User: The target is a bacterial thioredoxin family protein: MSSTWSCEAESAVKIQILGTGCAKCQKLAQVAEQAAGELGLAYEMEKVTDPMRMAQMGVMRTPALAVDGVVKLSGRVPEAAELKLLLGAPR

The starting nanobody, numbered sequentially, is: ELQLVESGGGLVQAGGSLTVSCAASGRTFSIRDMGWSRQAPGKERELVAVIHDDGGTIYADTVKGRFTISRDNAKNTLYLQMNSLKPEDTAMYYCAASTTGEPYRTYWGQGTQVTVSG

Co-folded model of the target and the binder:
Amino acid sequence: MSSTWSCEAESAVKIQILGTGCAKCQKLAQVAEQAAGELGLAYEMEKVTDPMRMAQMGVMRTPALAVDGVVKLSGRVPEAAELKLLLGAPR
Amino acid sequence: ELQLVESGGGLVQAGGSLTVSCAASGRTFSIRDMGWSRQAPGKERELVAVIHDDGGTIYADTVKGRFTISRDNAKNTLYLQMNSLKPEDTAMYYCAASTTGEPYRTYWGQGTQVTVSG
Repeated sequence: MSSTWSCEAESAVKIQILGTGCAKCQKLAQVAEQAAGELGLAYEMEKVTDPMRMAQMGVMRTPALAVDGVVKLSGRVPEAAELKLLLGAPR
Repeated sequence: ELQLVESGGGLVQAGGSLTVSCAASGRTFSIRDMGWSRQAPGKERELVAVIHDDGGTIYADTVKGRFTISRDNAKNTLYLQMNSLKPEDTAMYYCAASTTGEPYRTYWGQGTQVTVSG
């Protein structure tokens, strides 16, 4: 490999839920798990509660969701159908 | 394109006060949240204060009671009034704005240096 090489075409999606653990933050995590499950995604979920990490990622309103380190939404909990579109977008 | 330009930084003695400003230009109609972050040399960027489009505010514990965030939507300008300044407040202060709609995006300014001596 590098040569024969290992370029992963489909790897686990990293989903980060950013927030202080409030009810909306927990609901967002639940909806994200539902959406990922309905898509059949392999995923890892991290809850990010550290204010410094949230600032580094540019989050100013919680809860927020990031996919592979990129914040996709902030300040709301969407329906699972909307999250499926966000999680299914090209990476 | 949204652009953010900070101003008002400088040198101030401990216990003093300073106001920093951030002028937004371009696609200002799409701004939802604005805020201030800061980064001291050798440290990671940290959130200082946020003001939402409905006027709600959030402050870092380290600045509560000393700093006040405000915005003038008519001028598309964000302010941070900093009182009772401490040497620990020394940092580059960055303006940030997030937009409505999708995809979500946060815009950053170039920063303004605040140095607290004493």

Model: All structures and outcomes here are computed predictions about the interface, not measurements.

User: Gain, loss or no change from the binder replacements Gly35 to Arg and Tyr104 to Phe?

Model: Gly35 in CDR1 grazes target Met60, while Tyr104 in CDR3 lies along the target's Val71–Ser74 strand and hydrogen-bonds to its Gly58 backbone. A predicted loss, with no reliable pose. Crowding by arginine or the missing hydroxyl could be responsible. The starting design remains the incumbent, which only an improvement displaces.

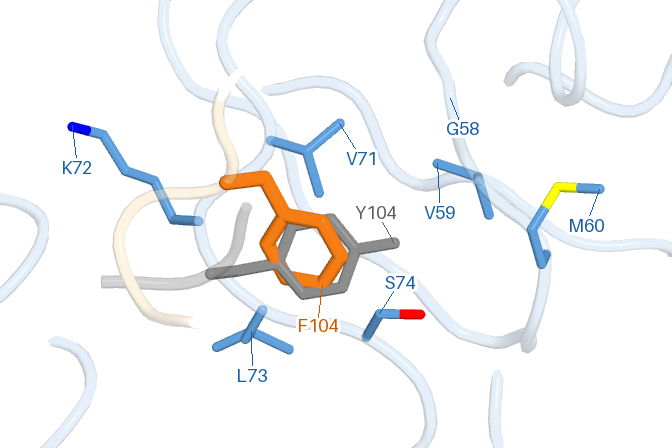
Tyr104 to Phe near target Gly58 and Val71–Ser74, with the old side chain gray, the new orange and the target blue. The close-ups each come from a single predicted structure, whose polar contacts are dashed; some don't hold up in repeat predictions, and the text doesn't count them.

User: Is His52 to Tyr with Ala97 to Met harmful or helpful?

Model: His52 in CDR2 hydrogen-bonds to the target's Met60 backbone and rests against its Arg61; Ala97 in CDR3 brushes Met60. Harmful, in the prediction. No clear placement emerges, perhaps because one or both larger side chains fit poorly.

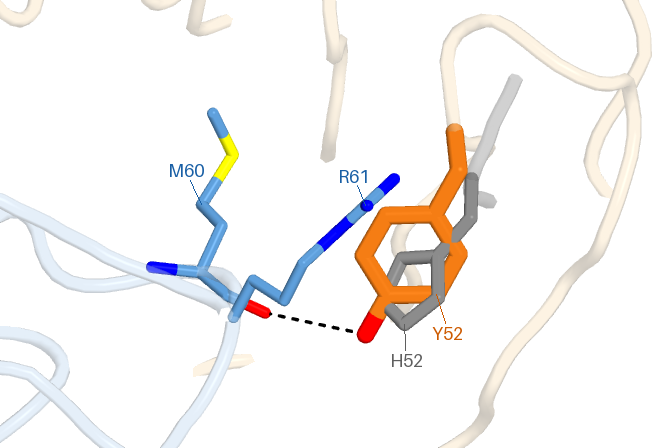
His52 to Tyr beside target Met60 and Arg61.

User: Does Glu102 to Asp undermine what the incumbent does well?

Model: Glu102 in CDR3 sits near the like-charged target Glu82. Yes, it is predicted to undermine it. The pose becomes uncertain, and the contacts don't explain why a shorter acid hurts.

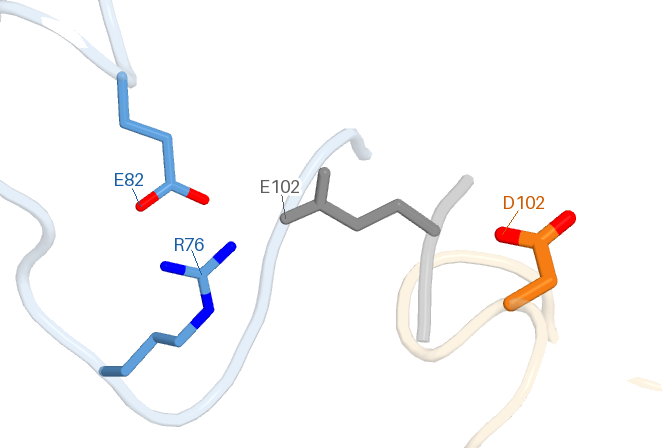
Glu102 to Asp, overlaid on the earlier pose near target Arg76 and Glu82.

User: Gain, loss or no change from Ala97 to Trp with Thr106 to Ile?

Model: Ala97 skims target Met60, and Thr106 in CDR3 hydrogen-bonds to the target's Gly58 backbone. A predicted gain, and both carry forward. Ile106 nestles against target Gly58 and Val71, while Trp97 hardly meets Met60. Binder His52 shifts its hydrogen bond to target Arg61, and framework Glu44 loses its bond to target Gln56, approaching Met52 and the like-charged Asp50. Added nonpolar packing may explain the gain, though neither replacement is isolated.

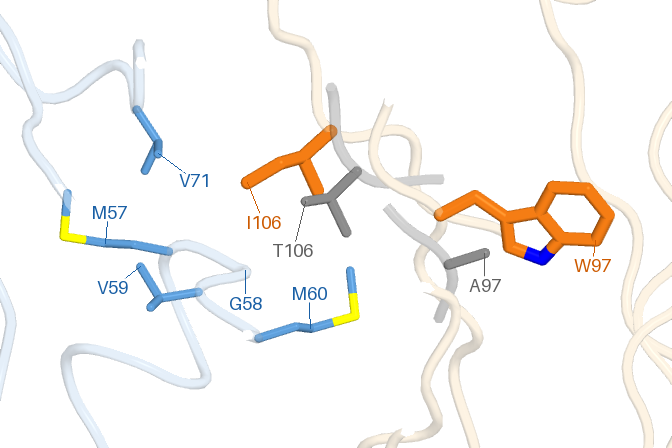
Thr106 to Ile and Ala97 to Trp near target Gly58, Met60 and Val71.

User: Is Arg32 to Trp with His52 to Tyr harmful or helpful?

Model: Arg32 in CDR1 leans on target Arg61 despite their like charges and hydrogen-bonds to the target's Ser74 backbone; His52 bonds to Arg61. Very harmful, as modelled. No dependable pose remains, possibly because bulky rings disrupt these polar contacts.

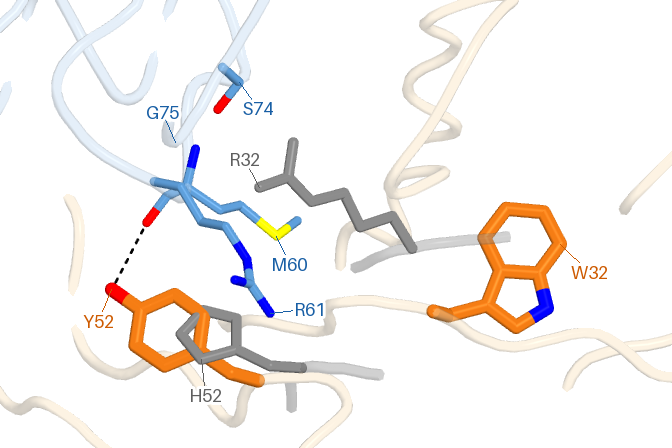
His52 to Tyr and Arg32 to Trp around target Arg61 and Ser74.

User: Does Phe29 to Ser with Trp97 to Ala undermine the incumbent?

Model: Phe29 in CDR1 has no consistent target contact, and Trp97 only grazes target Met60. Yes, severely, by prediction. The placement is unresolved, which direct contacts don't explain; Phe29 might support its loop's shape.

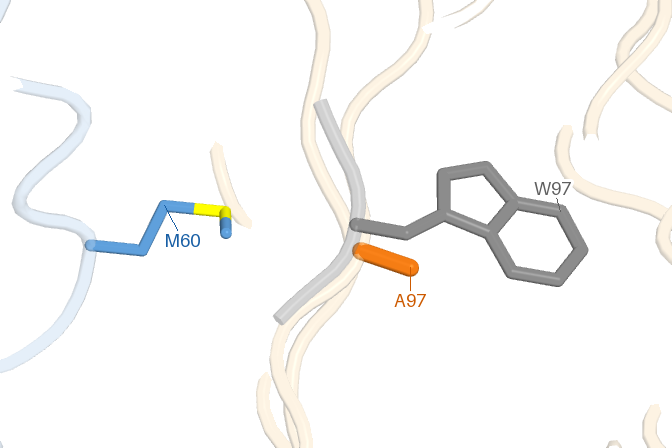
Trp97 to Ala beside target Met60.

User: Gain, loss or no change from Asp33 to Met?

Model: Asp33 in CDR1 touches target Met60 and forms a salt bridge with target Arg61. A large predicted loss. The binder finds no settled position, probably because neutral methionine cannot replace that charge pair.

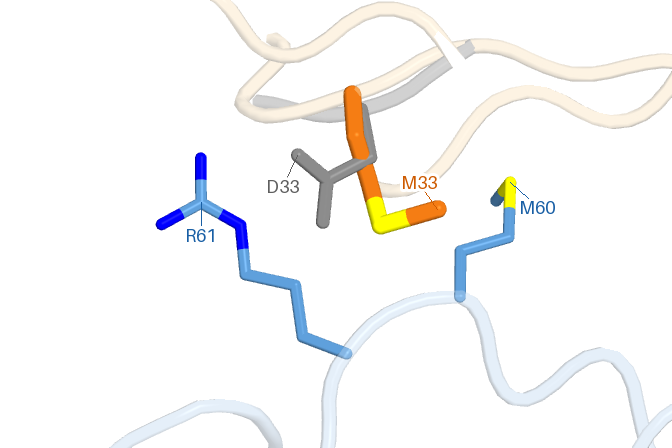
Asp33 to Met, overlaid on the earlier pose by target Met60 and Arg61.

User: Is Arg32 to Gly with Met34 to Trp harmful or helpful?

Model: Arg32 contacts target Arg61 and Ser74, while Met34 in CDR1 brushes target Met60. Predicted to be very harmful, leaving no credible pose. Glycine removes side-chain packing, and tryptophan may strain the nanobody's core.

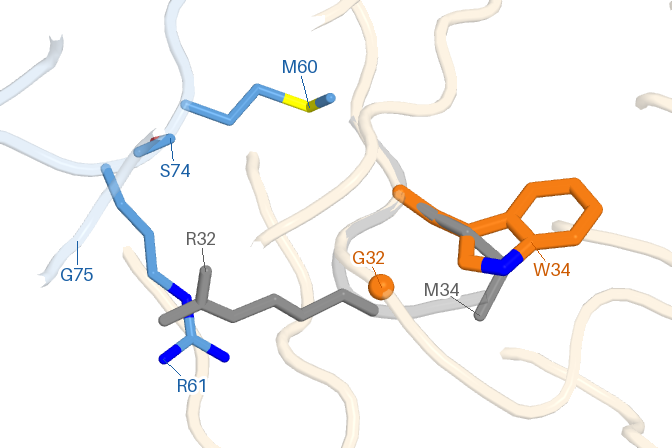
Arg32 to Gly and Met34 to Trp, overlaid on the earlier pose near target Met60, Arg61 and Ser74.

User: Does Ser98 to Asp with Glu102 to Arg undermine the incumbent?

Model: Ser98 in CDR3 scarcely reaches target Met60, and Glu102 now has no steady partner. No, it builds on it in the prediction, and both are kept. Asp98 presses against Met60, and Arg102 just reaches target Glu82. Closer packing, complementary charge or both could contribute.

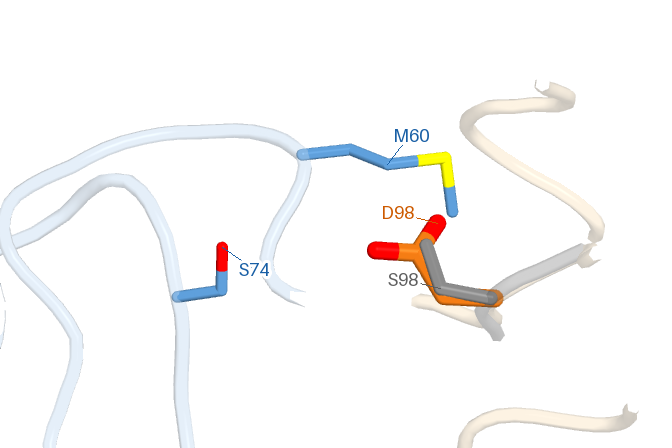
Ser98 to Asp near target Met60 and Ser74.

User: Gain, loss or no change from Val50 to Trp with Tyr104 to Phe?

Model: Val50 in CDR2 sits against target Met60, and Tyr104 covers the target strand. A large computed loss, without a clear pose. Tryptophan may crowd Met60, although both variants carrying Phe104 lose, so the hydroxyl may matter too.

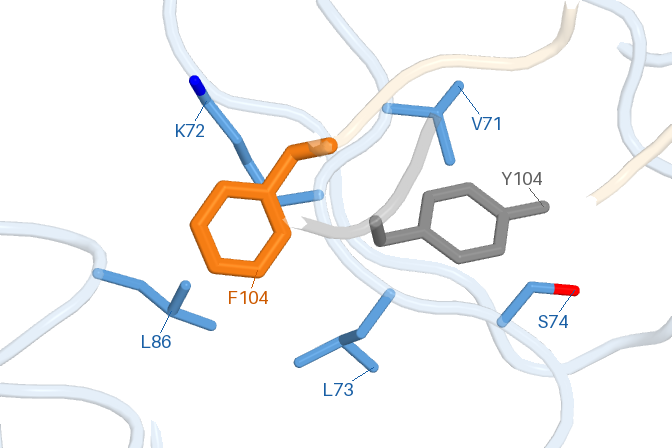
Tyr104 to Phe, overlaid on the earlier pose along target Val71–Ser74.

User: Is Tyr104 to Ala harmful or helpful?

Model: Tyr104 spans target Val71, Lys72, Leu73 and Ser74. Very harmful, the prediction says. The docking becomes uncertain, likely because a methyl group cannot cover that surface.

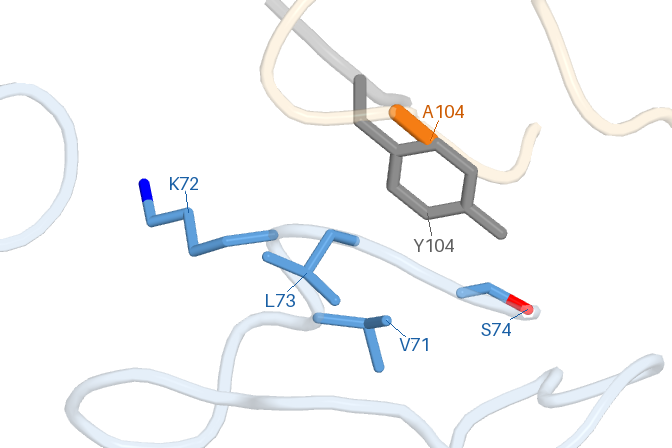
Tyr104 to Ala, overlaid on the earlier pose along target Val71–Ser74.

User: Does Trp97 to Ala alone undermine the incumbent?

Model: Trp97 makes only glancing contact with target Met60. No, it is predicted to build on it, giving a new incumbent. Ala97 also grazes Met60, while binder Glu44 regains its hydrogen bond to target Gln56 and leaves Asp50. The bulk seems unnecessary. This hints that Ile106 drives the gain it shares with Trp97, and Ser29 the loss it shares with Ala97, though the backgrounds differ.

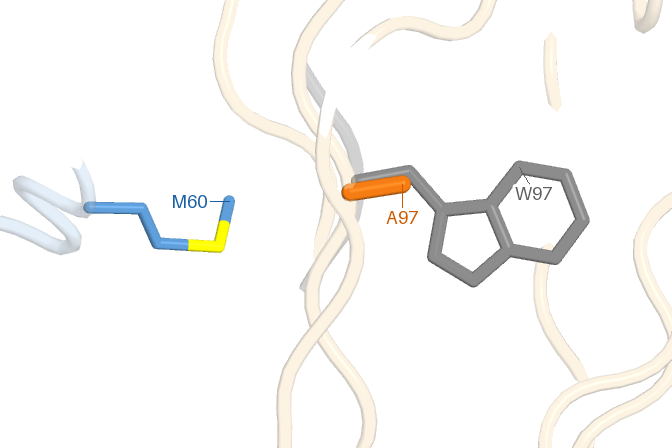
Trp97 to Ala next to target Met60.

User: Gain, loss or no change from Ser30 to Gly?

Model: Ser30 in CDR1 has no regular target partner. Essentially no predicted change. Glycine has none either, which probably explains it, and the incumbent keeps serine.

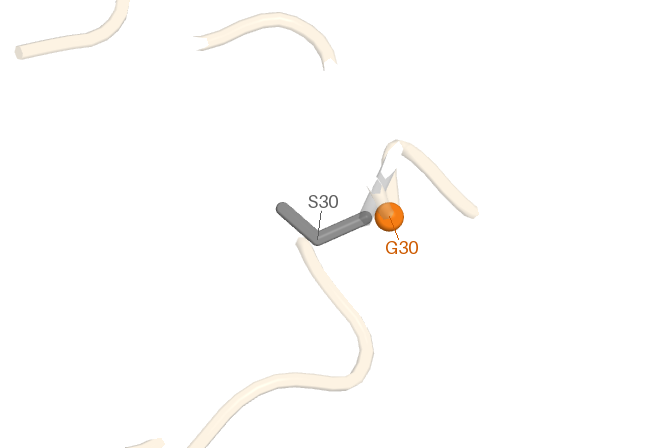
Ser30 to Gly, with no target residue close enough to draw.

User: Is Asp33 to Glu with Asp98 to Thr harmful or helpful?

Model: Both aspartates touch target Met60, and Asp33 pairs with target Arg61. Very harmful, as computed, with no trustworthy placement. Glutamate may be too long for that pairing, or branched threonine may fit poorly.

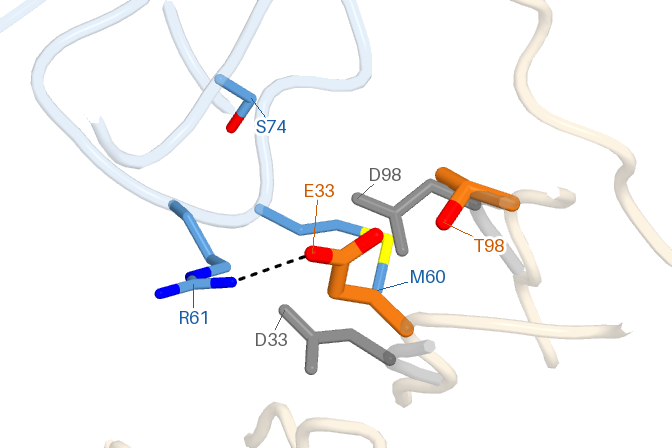
Asp33 to Glu and Asp98 to Thr near target Met60, Arg61 and Ser74.

User: Does Tyr104 to Gln with Ile106 to Trp undermine the incumbent?

Model: Tyr104 lines the target strand, and Ile106 meets target Gly58 and Val71. Yes, it badly undermines the modelled complex, which has no definite pose. Glutamine lacks the ring's broad face, and tryptophan may overfill the adjoining space.

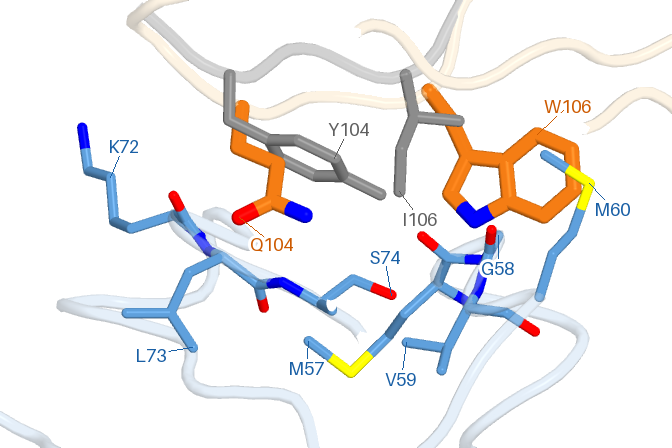
Ile106 to Trp and Tyr104 to Gln, overlaid on the earlier pose near target Gly58 and Lys72–Ser74.

User: Gain, loss or no change from Asp33 to Ser?

Model: Asp33 supplies a salt bridge to target Arg61. A large predicted loss, with the pose unresolved. Since small, polar serine fails as methionine does, the missing charge is the likely cause.

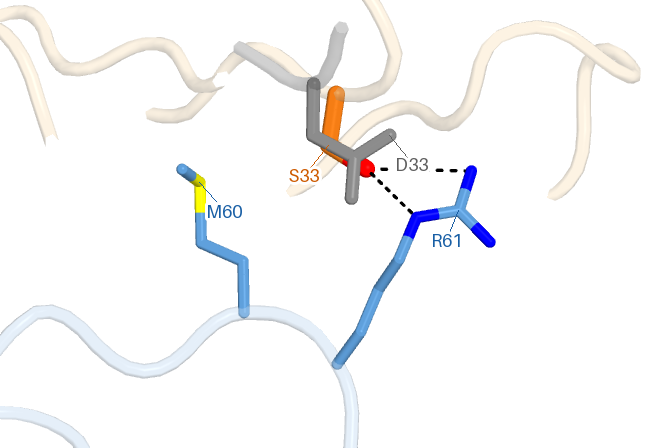
Asp33 to Ser beside target Met60 and Arg61.

User: Is Asp98 to Ser with Ile106 to Thr harmful or helpful?

Model: Asp98 rests on target Met60, and Ile106 on target Gly58 and Val71. Very harmful, by prediction. No convincing arrangement survives, suggesting that Arg102 is insufficient without one or both of these contacts.

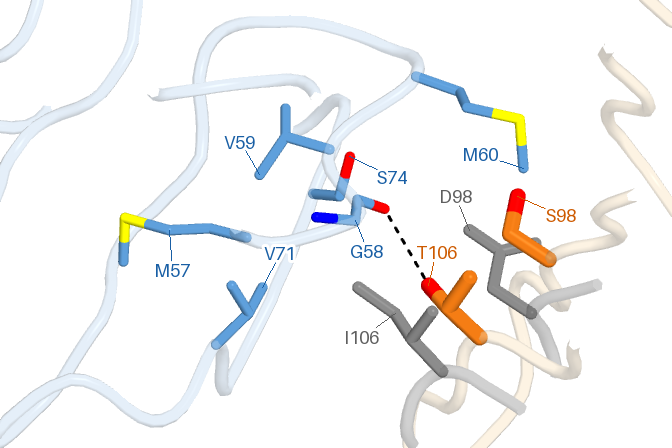
Ile106 to Thr and Asp98 to Ser near target Gly58, Met60 and Val71.

User: Does Tyr104 to Arg undermine the incumbent?

Model: Tyr104 lies against target Val71–Ser74. Yes, it is predicted to undermine it severely. No reliable pose appears, perhaps because a flexible, charged side chain substitutes poorly for the aromatic ring.

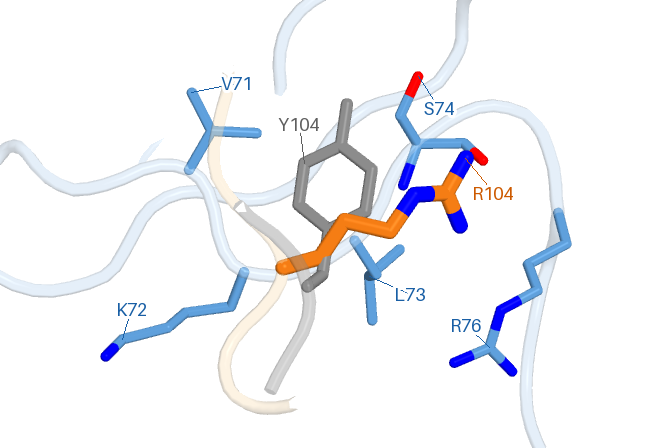
Tyr104 to Arg, overlaid on the earlier pose near target Val71–Ser74 and Arg76.

User: Which design is best overall?

Model: The incumbent, carrying Ser98 to Asp, Glu102 to Arg and Thr106 to Ile, is predicted to be far better than the start, with moderate confidence in its interface. Its sequence is: ELQLVESGGGLVQAGGSLTVSCAASGRTFSIRDMGWSRQAPGKERELVAVIHDDGGTIYADTVKGRFTISRDNAKNTLYLQMNSLKPEDTAMYYCAADTTGRPYRIYWGQGTQVTVSG

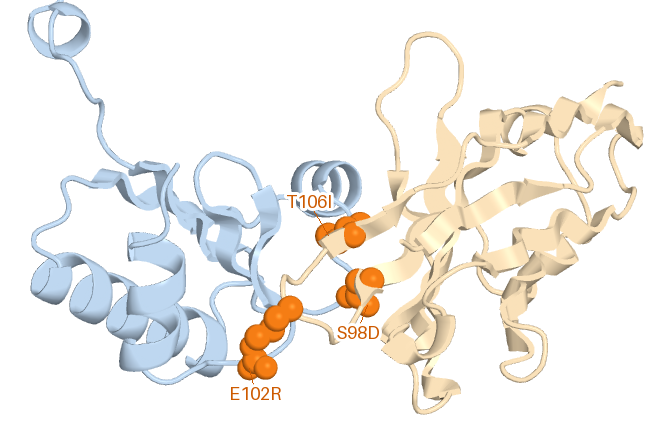
The final complex, with the target pale blue, the binder pale orange and side chains that differ from the start as orange spheres.

User: What does this target want from a binder?

Model: The predictions favor surrounding the target's Met60–Arg61 loop. Binder Asp33 and Asp53 form salt bridges with Arg61, Val50 and Asp98 pack around Met60, and His52 hydrogen-bonds to the Met60 backbone. Binder Arg32 spans target Arg61 and Ser74. Of these, only Asp33 is tested alone, and it appears to need its charge.

Along the target's Val71–Ser74 strand, they favor aromatic Tyr104 with a medium-sized nonpolar neighbor, Ile106. A positive charge seems to suit binder position 102, where arginine forms a salt bridge with target Glu82 in the final model.

They argue against neutralizing binder Asp33, replacing Tyr104 or enlarging Ala97. Less certainly, since those replacements come in pairs, they disfavor removing Phe29 or Arg32 and adding bulk at binder positions 34, 35, 50 and 52.